# Tuning a minibinder against HpaR, side chain by side chain

An arginine on one of HpaR's helices offers a binder several things at once: a positive charge, hydrogen bond donors and a long stem to lean on. It sits at one end of the site explored here on HpaR, the homoprotocatechuate degradation operon regulator from Phyllobacteriaceae. Every structure and verdict on binding below comes from computation, with nothing measured.

Target sequence: MTLINAKDLNSRAEMMPRLTRRSLTIALLRSREKLMSRMRPLLAGHNITEQQWRVLRAINEEQEVDATDVAQRSCIMAPSLTRILRHLEERGLIARRRDVNDGRRTMLSMTDKGVRLIAEVAPESRRIYGDVRARFGEERFELLLDLLEKFNNLPEETGRNLPPPAGRESPPD

Starting minibinder, 72 residues: MPRRLSEEERREVERAALGFFDDEEVRAIERALEAVGDAAAVVEAARRAGGRLRNFLRALRIRGVDLSEDLD

Predicted starting complex, target first:
């Protein structure tokens, strides 16, 4: 590829790679990384990964939660979730049990050690988010969240009269 | 009736609340602590949190603050 991609796009009046900068997917990834770059050292200090933290947060939202719901809420693929849950259980941070009314359902809950970990991380985590909110602006931060919620709630079924999404498929690895 | 929280218990409630509640819920808990300052007021302020309330109460109990008698 060219050494200077901006020269190929010079006639478009942009010196930066505009397609990358205005890609929603890239913007979301960069935004996530902006937050996680500060969170990651905090989590590492408690010997947990970002994915483990997302799973713990998802389980913490309710007294008990179905493993399928945890996968959805944490945005983690089933094979990875199985490994994460095993690891968290081995550390004593979560507990598993069979549903009393349906023995095929696995129910997940926080242990005392798990809730203690949440409480230990939280003051520093809230300070990190609070700093971002203050520097970005409270009203802008709330607007950003509102817009993301609206985007995430877009119906998939209304696309029948629209062209198919071109960029839906993941790139090959 | 509702028992009054000591200053140490109040600090533990405020710290633990940061782990389980959003900013609006934390402010409601802080207002309950300032206005009434008893266990029932804290539980009522956090009542809408569902399962997060129960985990919050467990975290407090680990720290020696027992509000769970006010949970229904």
């Amino acid at each position: 590829m060219t050494l200077i991609n901006a020269k190929d796009l010079n006639s478009r009046a942009e010196m930066m790679p505009r397609l990358t900068r205005r890609s929603l997917t890239i913007a979301l990834l960069r935004s996530r990384e902006k937050l996680m770059s500060r969170m990651r050292p905090l989590l590492a200090g408690h010997n947990i990964t970002e994915q483990q933290w997302r799973v713990l947060r998802a389980i913490n939202e309710e007294q008990e939660v179905d493993a399928t719901d945890v996968a959805q809420r944490s945005c983690i693929m089933a094979p990875s979730l199985t490994r994460i849950l095993r690891h968290l259980e081995e550390r004593g941070l979560i507990a598993r049990r069979r549903d009393v009314n349906d023995g095929r359902r696995t129910m997940l809950s926080m242990t005392d050690k798990g809730v203690r970990l949440i409480a230990e991380v939280a003051p520093e985590s809230r300070r990190i988010y609070g700093d971002v909110r203050a520097r970005f602006g409270e009203e802008r931060f709330e607007l950003l969240l509102d817009l993301l919620e609206k985007f995430n709630n877009l119906p998939e079924e209304t696309g029948r009269n629209l062209p198919p999404p071109a960029g839906r498929e993941s790139p090959p690895d | 009736m509702p028992r009054r929280l000591s200053e140490e218990e109040r600090r533990e409630v405020e710290r633990a609340a940061l782990g389980f509640f959003d900013d609006e819920e934390v402010r409601a808990i802080e207002r309950a602590l300032e206005a009434v300052g008893d266990a029932a007021a804290v539980v009522e302020a956090a009542r809408r949190a569902g399962g997060r309330l129960r985990n919050f109460l467990r975290a407090l109990r680990i720290r020696g603050v027992d509000l769970s008698e006010d949970l229904d």

That arginine is the target's R126. In the starting model it meets the binder's L18, hydrogen bonds to the backbone of F21 and forms a salt bridge with D23. Nearby, the binder's F20 ends helix 1 against the target's N60, V115 and I118, while helix 4 runs from the target's E61 and Q63 across to D112 and R116.

Each mutant is built on the template, meaning the best design so far. Changed positions always belong to the binder, and the residues they touch to the target.

## F to E at position 20, A to K at 49, R to N at 52

F20 rests on N60, V115 and I118. A49, in helix 3, only grazes E61, with which R52 of helix 4 forms a salt bridge. The mutant's predicted interface is far worse than the template's, and no reliable pose emerges. A charge against valine and isoleucine is a plausible cause, though the three changes can't be separated.

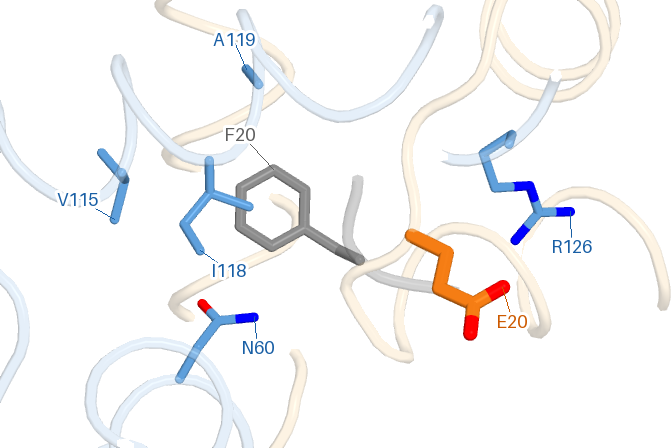
F to E at position 20, overlaid on the template's pose near N60, V115, I118 and R126, with the old side chain gray, the new one orange and target residues blue. Dashes in these pictures mark polar contacts in a single prediction; the text follows the consensus of the predictions, so the two can differ.

## F to L at position 20

Here the ring lying on N60, V115 and I118 gives way to a smaller hydrophobic group. The binder ends up binding far worse in the prediction, with no dependable placement. Greasiness alone seems insufficient: the spot probably needs phenylalanine's reach and flat face.

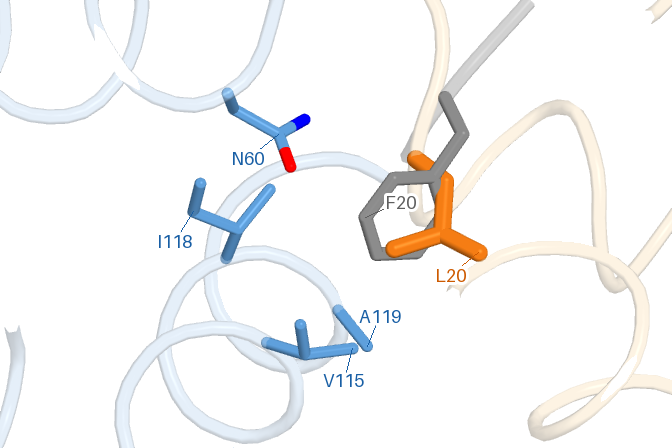
F to L at position 20, beside N60, V115, I118 and A119.

## R to A at position 52

R52 lies against E61 and pairs with its charge. Modelled engagement of the target stays about the same, and the template is kept. A52 makes a backbone-to-backbone hydrogen bond with E61, and the backbone of the binder's G19 gains one to N60. Either these compensate, or the salt bridge is worth little.

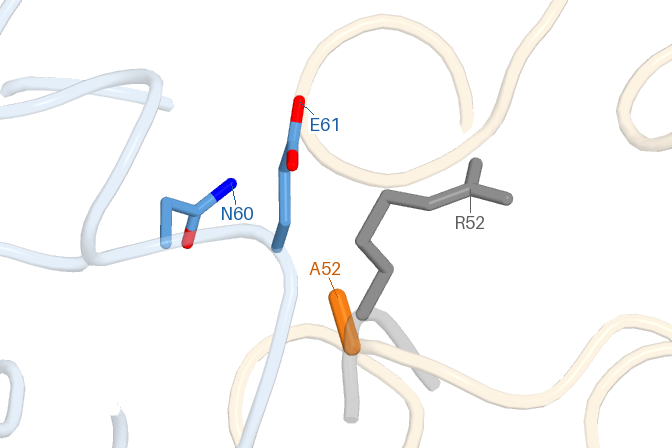
R to A at position 52, with N60 and E61.

## F to L at position 20, R to K at 52, R to Q at 54

F20 covers the V115 and I118 patch, R52 pairs with E61, and R54 in helix 4 lies along Q63 and hydrogen bonds to it. Predicted affinity goes down sharply, leaving no trustworthy pose. Leucine at 20 does this much alone, so we learn little about the other changes.

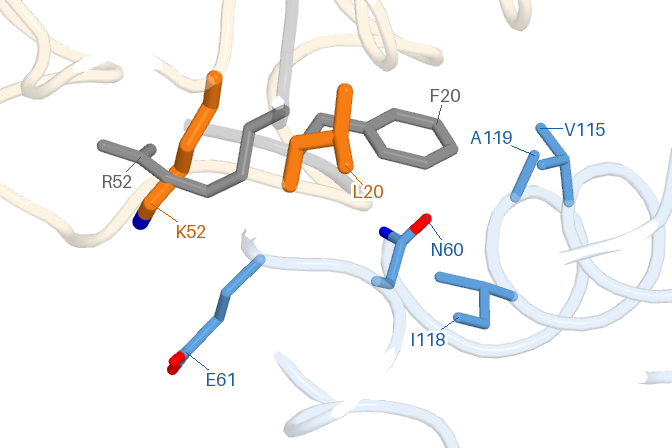
F to L at position 20 and R to K at 52, near N60, E61, V115 and I118.

## G to A at position 19

G19, in helix 1, only brushes N60, I118 and A122. The computed interface is better, and this mutant becomes the template. The new methyl group settles against A119 and P123, probably filling a small gap. Alanine also tends to steady a helix better than glycine does.

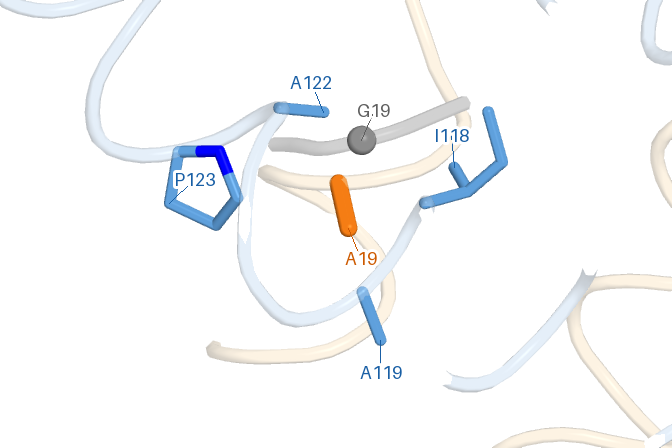
G to A at position 19, among I118, A119, A122 and P123.

## R to H at position 52

The arginine giving way is again the one paired with E61. The binder is expected to bind worse, so the template stands. H52 nestles against N60 and E61 and hydrogen bonds to their backbone. But the binder's A19 trades P123 for I118, and its F20 loses V115 and A119. Since alanine is tolerated at 52, the likelier cost is this disturbed packing rather than the missing charge.

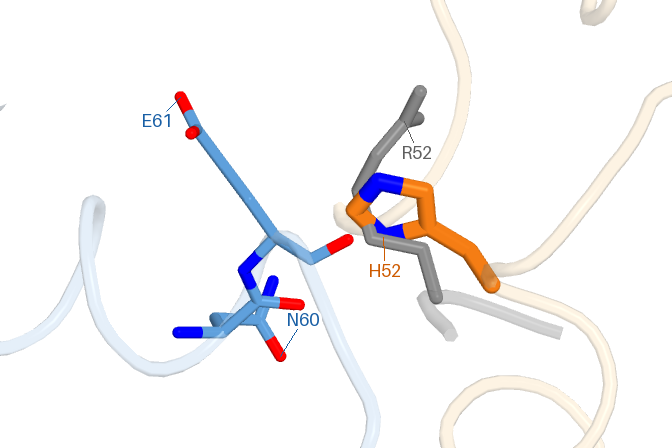
R to H at position 52, next to N60 and E61.

## R to Y at position 54

In the current template, R54 simply leans on Q63. Predicted engagement strengthens, and Y54 is carried forward. The tyrosine lies on the same glutamine, while V115 swaps contact with the binder's R58 for contact with its I62. A rigid ring may cover Q63 better than a flexible chain does.

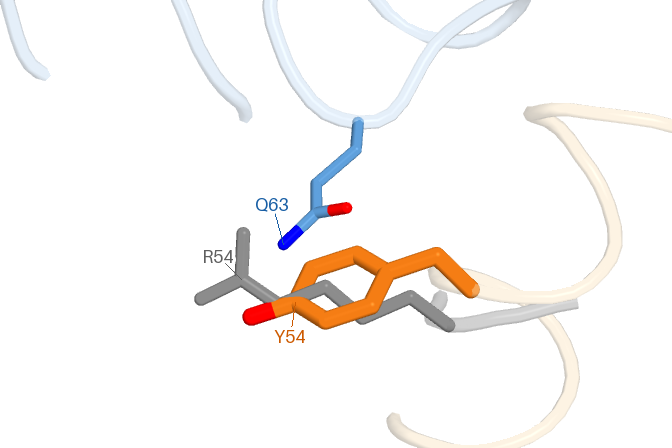
R to Y at position 54, beside Q63.

## R to L at position 58

R58, in helix 4, hydrogen bonds to the backbone of M110, touches T111 and forms a salt bridge with D112. Predicted affinity falls steeply, and the model finds no convincing pose. Leucine makes none of those polar bonds, and its branched bulk may also fit badly. This mutant can't tell the two explanations apart.

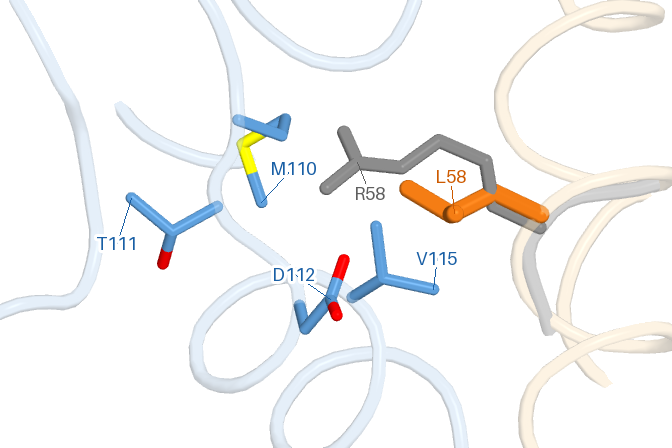
R to L at position 58, with M110, T111, D112 and V115.

## A to M at position 19, G to V at 51

A19 fits against A119 and P123, and G51 of helix 4 skims E61, E62 and Q63. The modelled interface is far worse, without a credible pose. Both changes add bulk close to the target, so crowding at either is plausible.

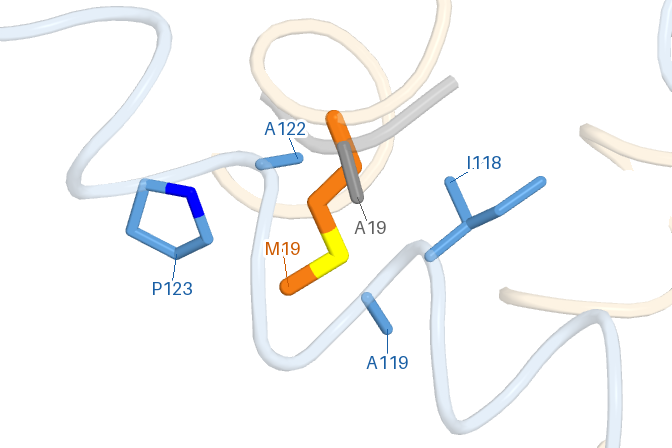
A to M at position 19, facing I118, A119, A122 and P123.

## A to G at position 49, D to Y at 70

Neither A49 nor D70, in the binder's tail, has any steady contact with the target. The binder ends up with better predicted binding, and both changes join the template. The new residues stay off the target too. Elsewhere, the binder's R58 regains V115 and its R61 forms a salt bridge with D112. The effect looks indirect, and the contacts don't reveal which change is responsible.

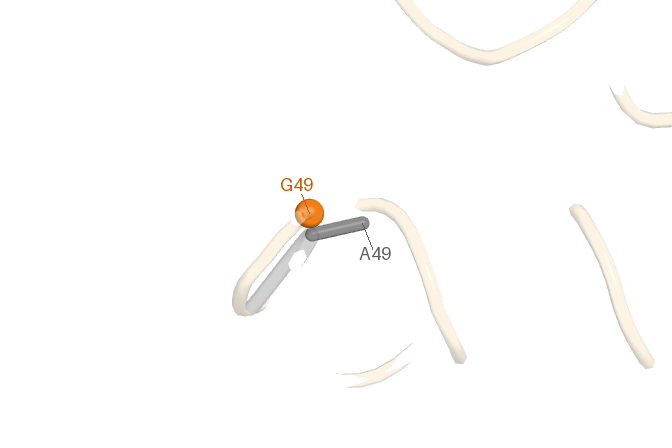
A to G at position 49, with no target residue near enough to draw.

## A to G at position 17, A to E at 19, R to E at 58

A17 in helix 1 has no lasting target contact, A19 touches A119 and P123, and R58 spans M110, T111, D112 and V115. Computed engagement wanes drastically, and no firm pose remains. Any of the changes could contribute: glycine may loosen the helix, E19 brings charge to a nonpolar spot, and E58 would face the like charge of D112.

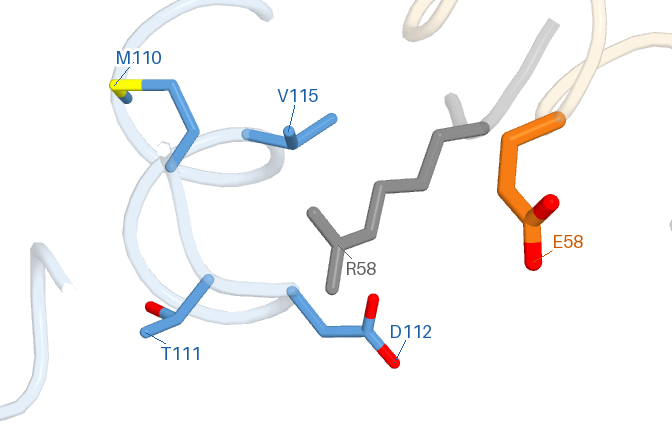
R to E at position 58, overlaid on the template's pose by M110, T111, D112 and V115.

## L to Y at position 18, F to Y at 20, R to E at 52

L18 leans on R126 and hydrogen bonds to it through the backbone. F20 sits on N60, V115, I118 and A119, and R52 pairs with E61. Expected affinity drops a long way, with no reliable pose. A hydroxyl at 20 may lack room, and E52 may repel E61, but no single change is isolated.

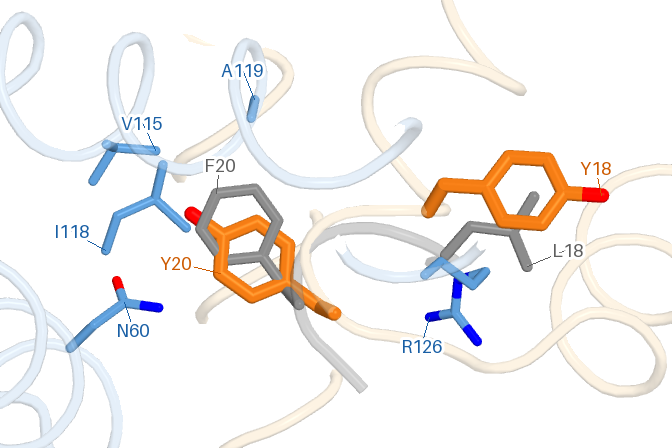
L to Y at position 18 and F to Y at 20, near N60, V115, I118 and R126.

## F to A at position 20, R to D at 58

F20 fills the patch around V115 and I118, while R58 bonds to M110 and D112. The predicted interface is far poorer than the template's, and the binder has no dependable placement. Removing the ring probably leaves a hole, and aspartate beside D112 may compound the damage.

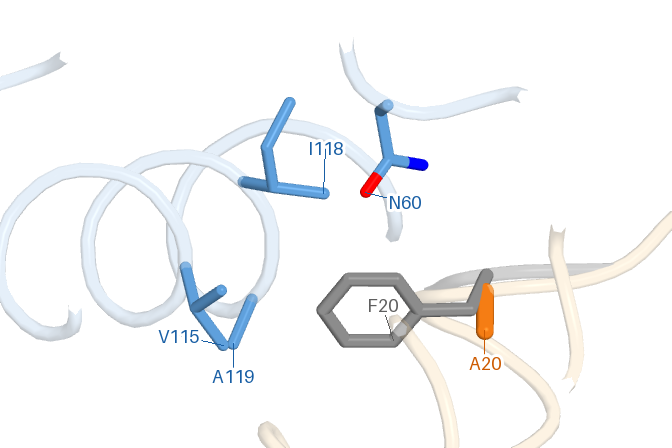
F to A at position 20, overlaid on the template's pose by N60, V115, I118 and A119.

## L to I at position 18, F to H at 20

L18 rests on R126, and F20 on N60, V115, I118 and A119. The binder is predicted to bind far worse, although it keeps a pose. I18 holds the backbone bond to R126 but leans on P123 instead. H20 hydrogen bonds to N60 and gives up the hydrophobic packing. The binder's N55 gains contacts with N60 and E62, while its A19 loses P123 and its R61 loses D112. New polar bonds seem a poor trade for the phenyl ring, though I18 may share the blame.

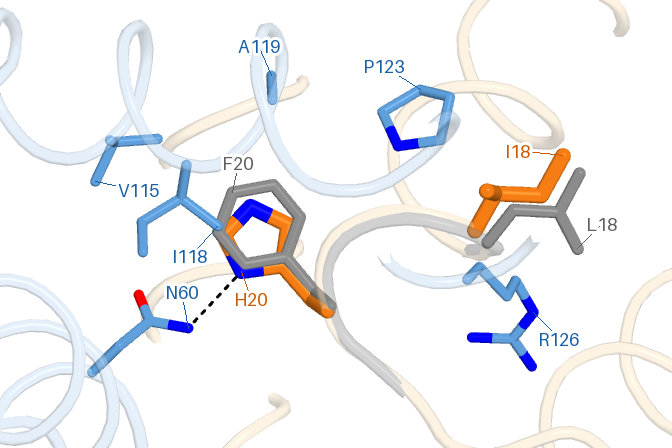
L to I at position 18 and F to H at 20, with N60, V115, I118, P123 and R126.

## R to Y at position 58

R58 bonds to M110 and D112 and lies across T111 and V115. Modelled engagement fades badly, and no convincing pose is found. Like leucine, tyrosine may be too bulky here for a side chain that can't pair with D112.

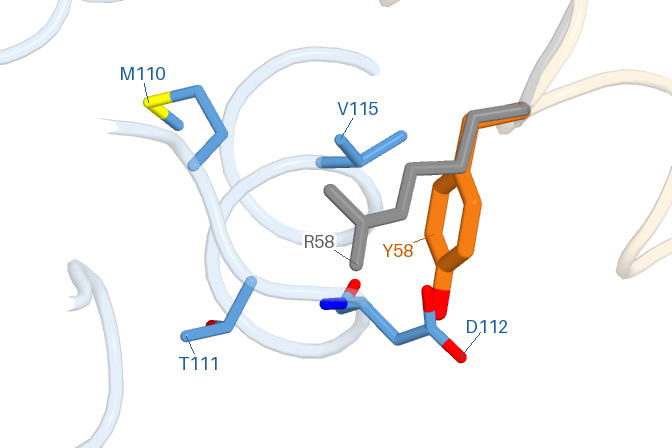
R to Y at position 58, overlaid on the template's pose near M110, T111, D112 and V115.

## L to Y at position 18, D to N at 38, R to A at 58

L18 touches R126, the loop residue D38 has no steady target contact, and R58 bonds to M110 and D112. Predicted affinity goes up, and all three changes are kept. Y18 lies against both P123 and R126 and retains the backbone bond, N38 stays off the target, and A58 touches only V115.

Wider coverage by Y18 may help, but no change can be credited alone. Evidently R58 is dispensable in this setting, perhaps because alanine crowds nothing and the binder's R61 still pairs with D112.

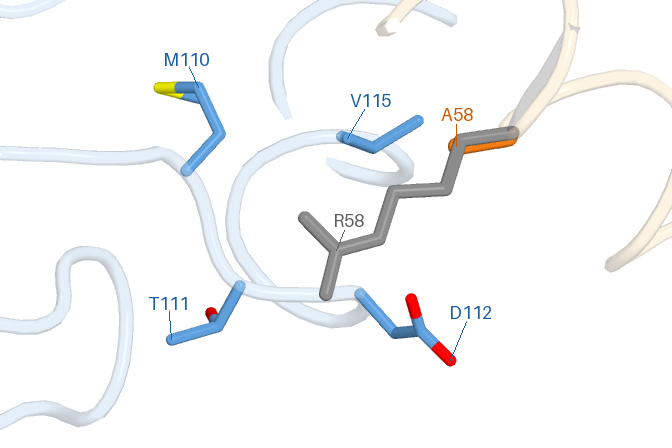
R to A at position 58, with M110, T111, D112 and V115.

## The resulting design

This last mutant is the best overall, with a confidently modelled interface and far better predicted binding than the start. It carries Y18, A19, N38, G49, Y54, A58 and Y70.

Final sequence: MPRRLSEEERREVERAAYAFFDDEEVRAIERALEAVGNAAAVVEAARRGGGRLYNFLAALRIRGVDLSEYLD

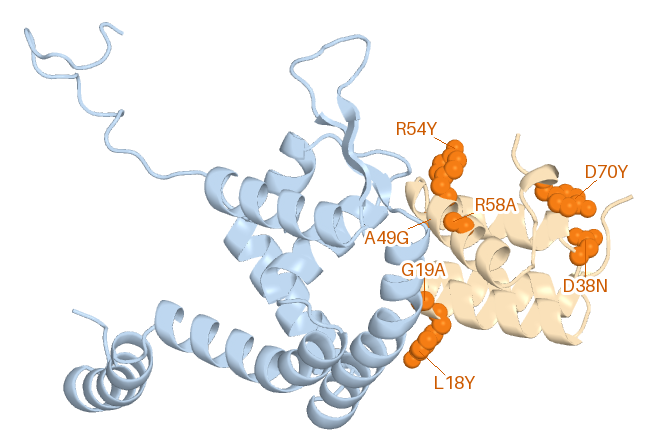
The final complex, with the target pale blue, the binder pale orange and side chains that differ from the start as orange spheres.

## What HpaR wants from a binder

Above all, the predictions favor phenylalanine at binder position 20, against the target's N60, V115, I118 and A119. Every mutant replacing it fares far worse, though only leucine is tested alone. Next door, they favor alanine at 19 against A119 and P123, while methionine and glutamate there appear only in poorly ranked combinations.

The best model holds the target's R126 with the binder's Y18, the backbone of F21 and the acidic D23. On helix 4, tyrosine is favored at 54, over Q63. The binder's N55 hydrogen bonds to N60, its R61 pairs with D112, and its I62 covers D112, V115 and R116, although D23 and these three are never varied.

Position 52 accepts arginine or alanine, but histidine is disfavored. At 58, the predictions favor arginine or, in the final combination, alanine. They argue against leucine or tyrosine there and, less directly, against acidic side chains facing the target's D112 or E61.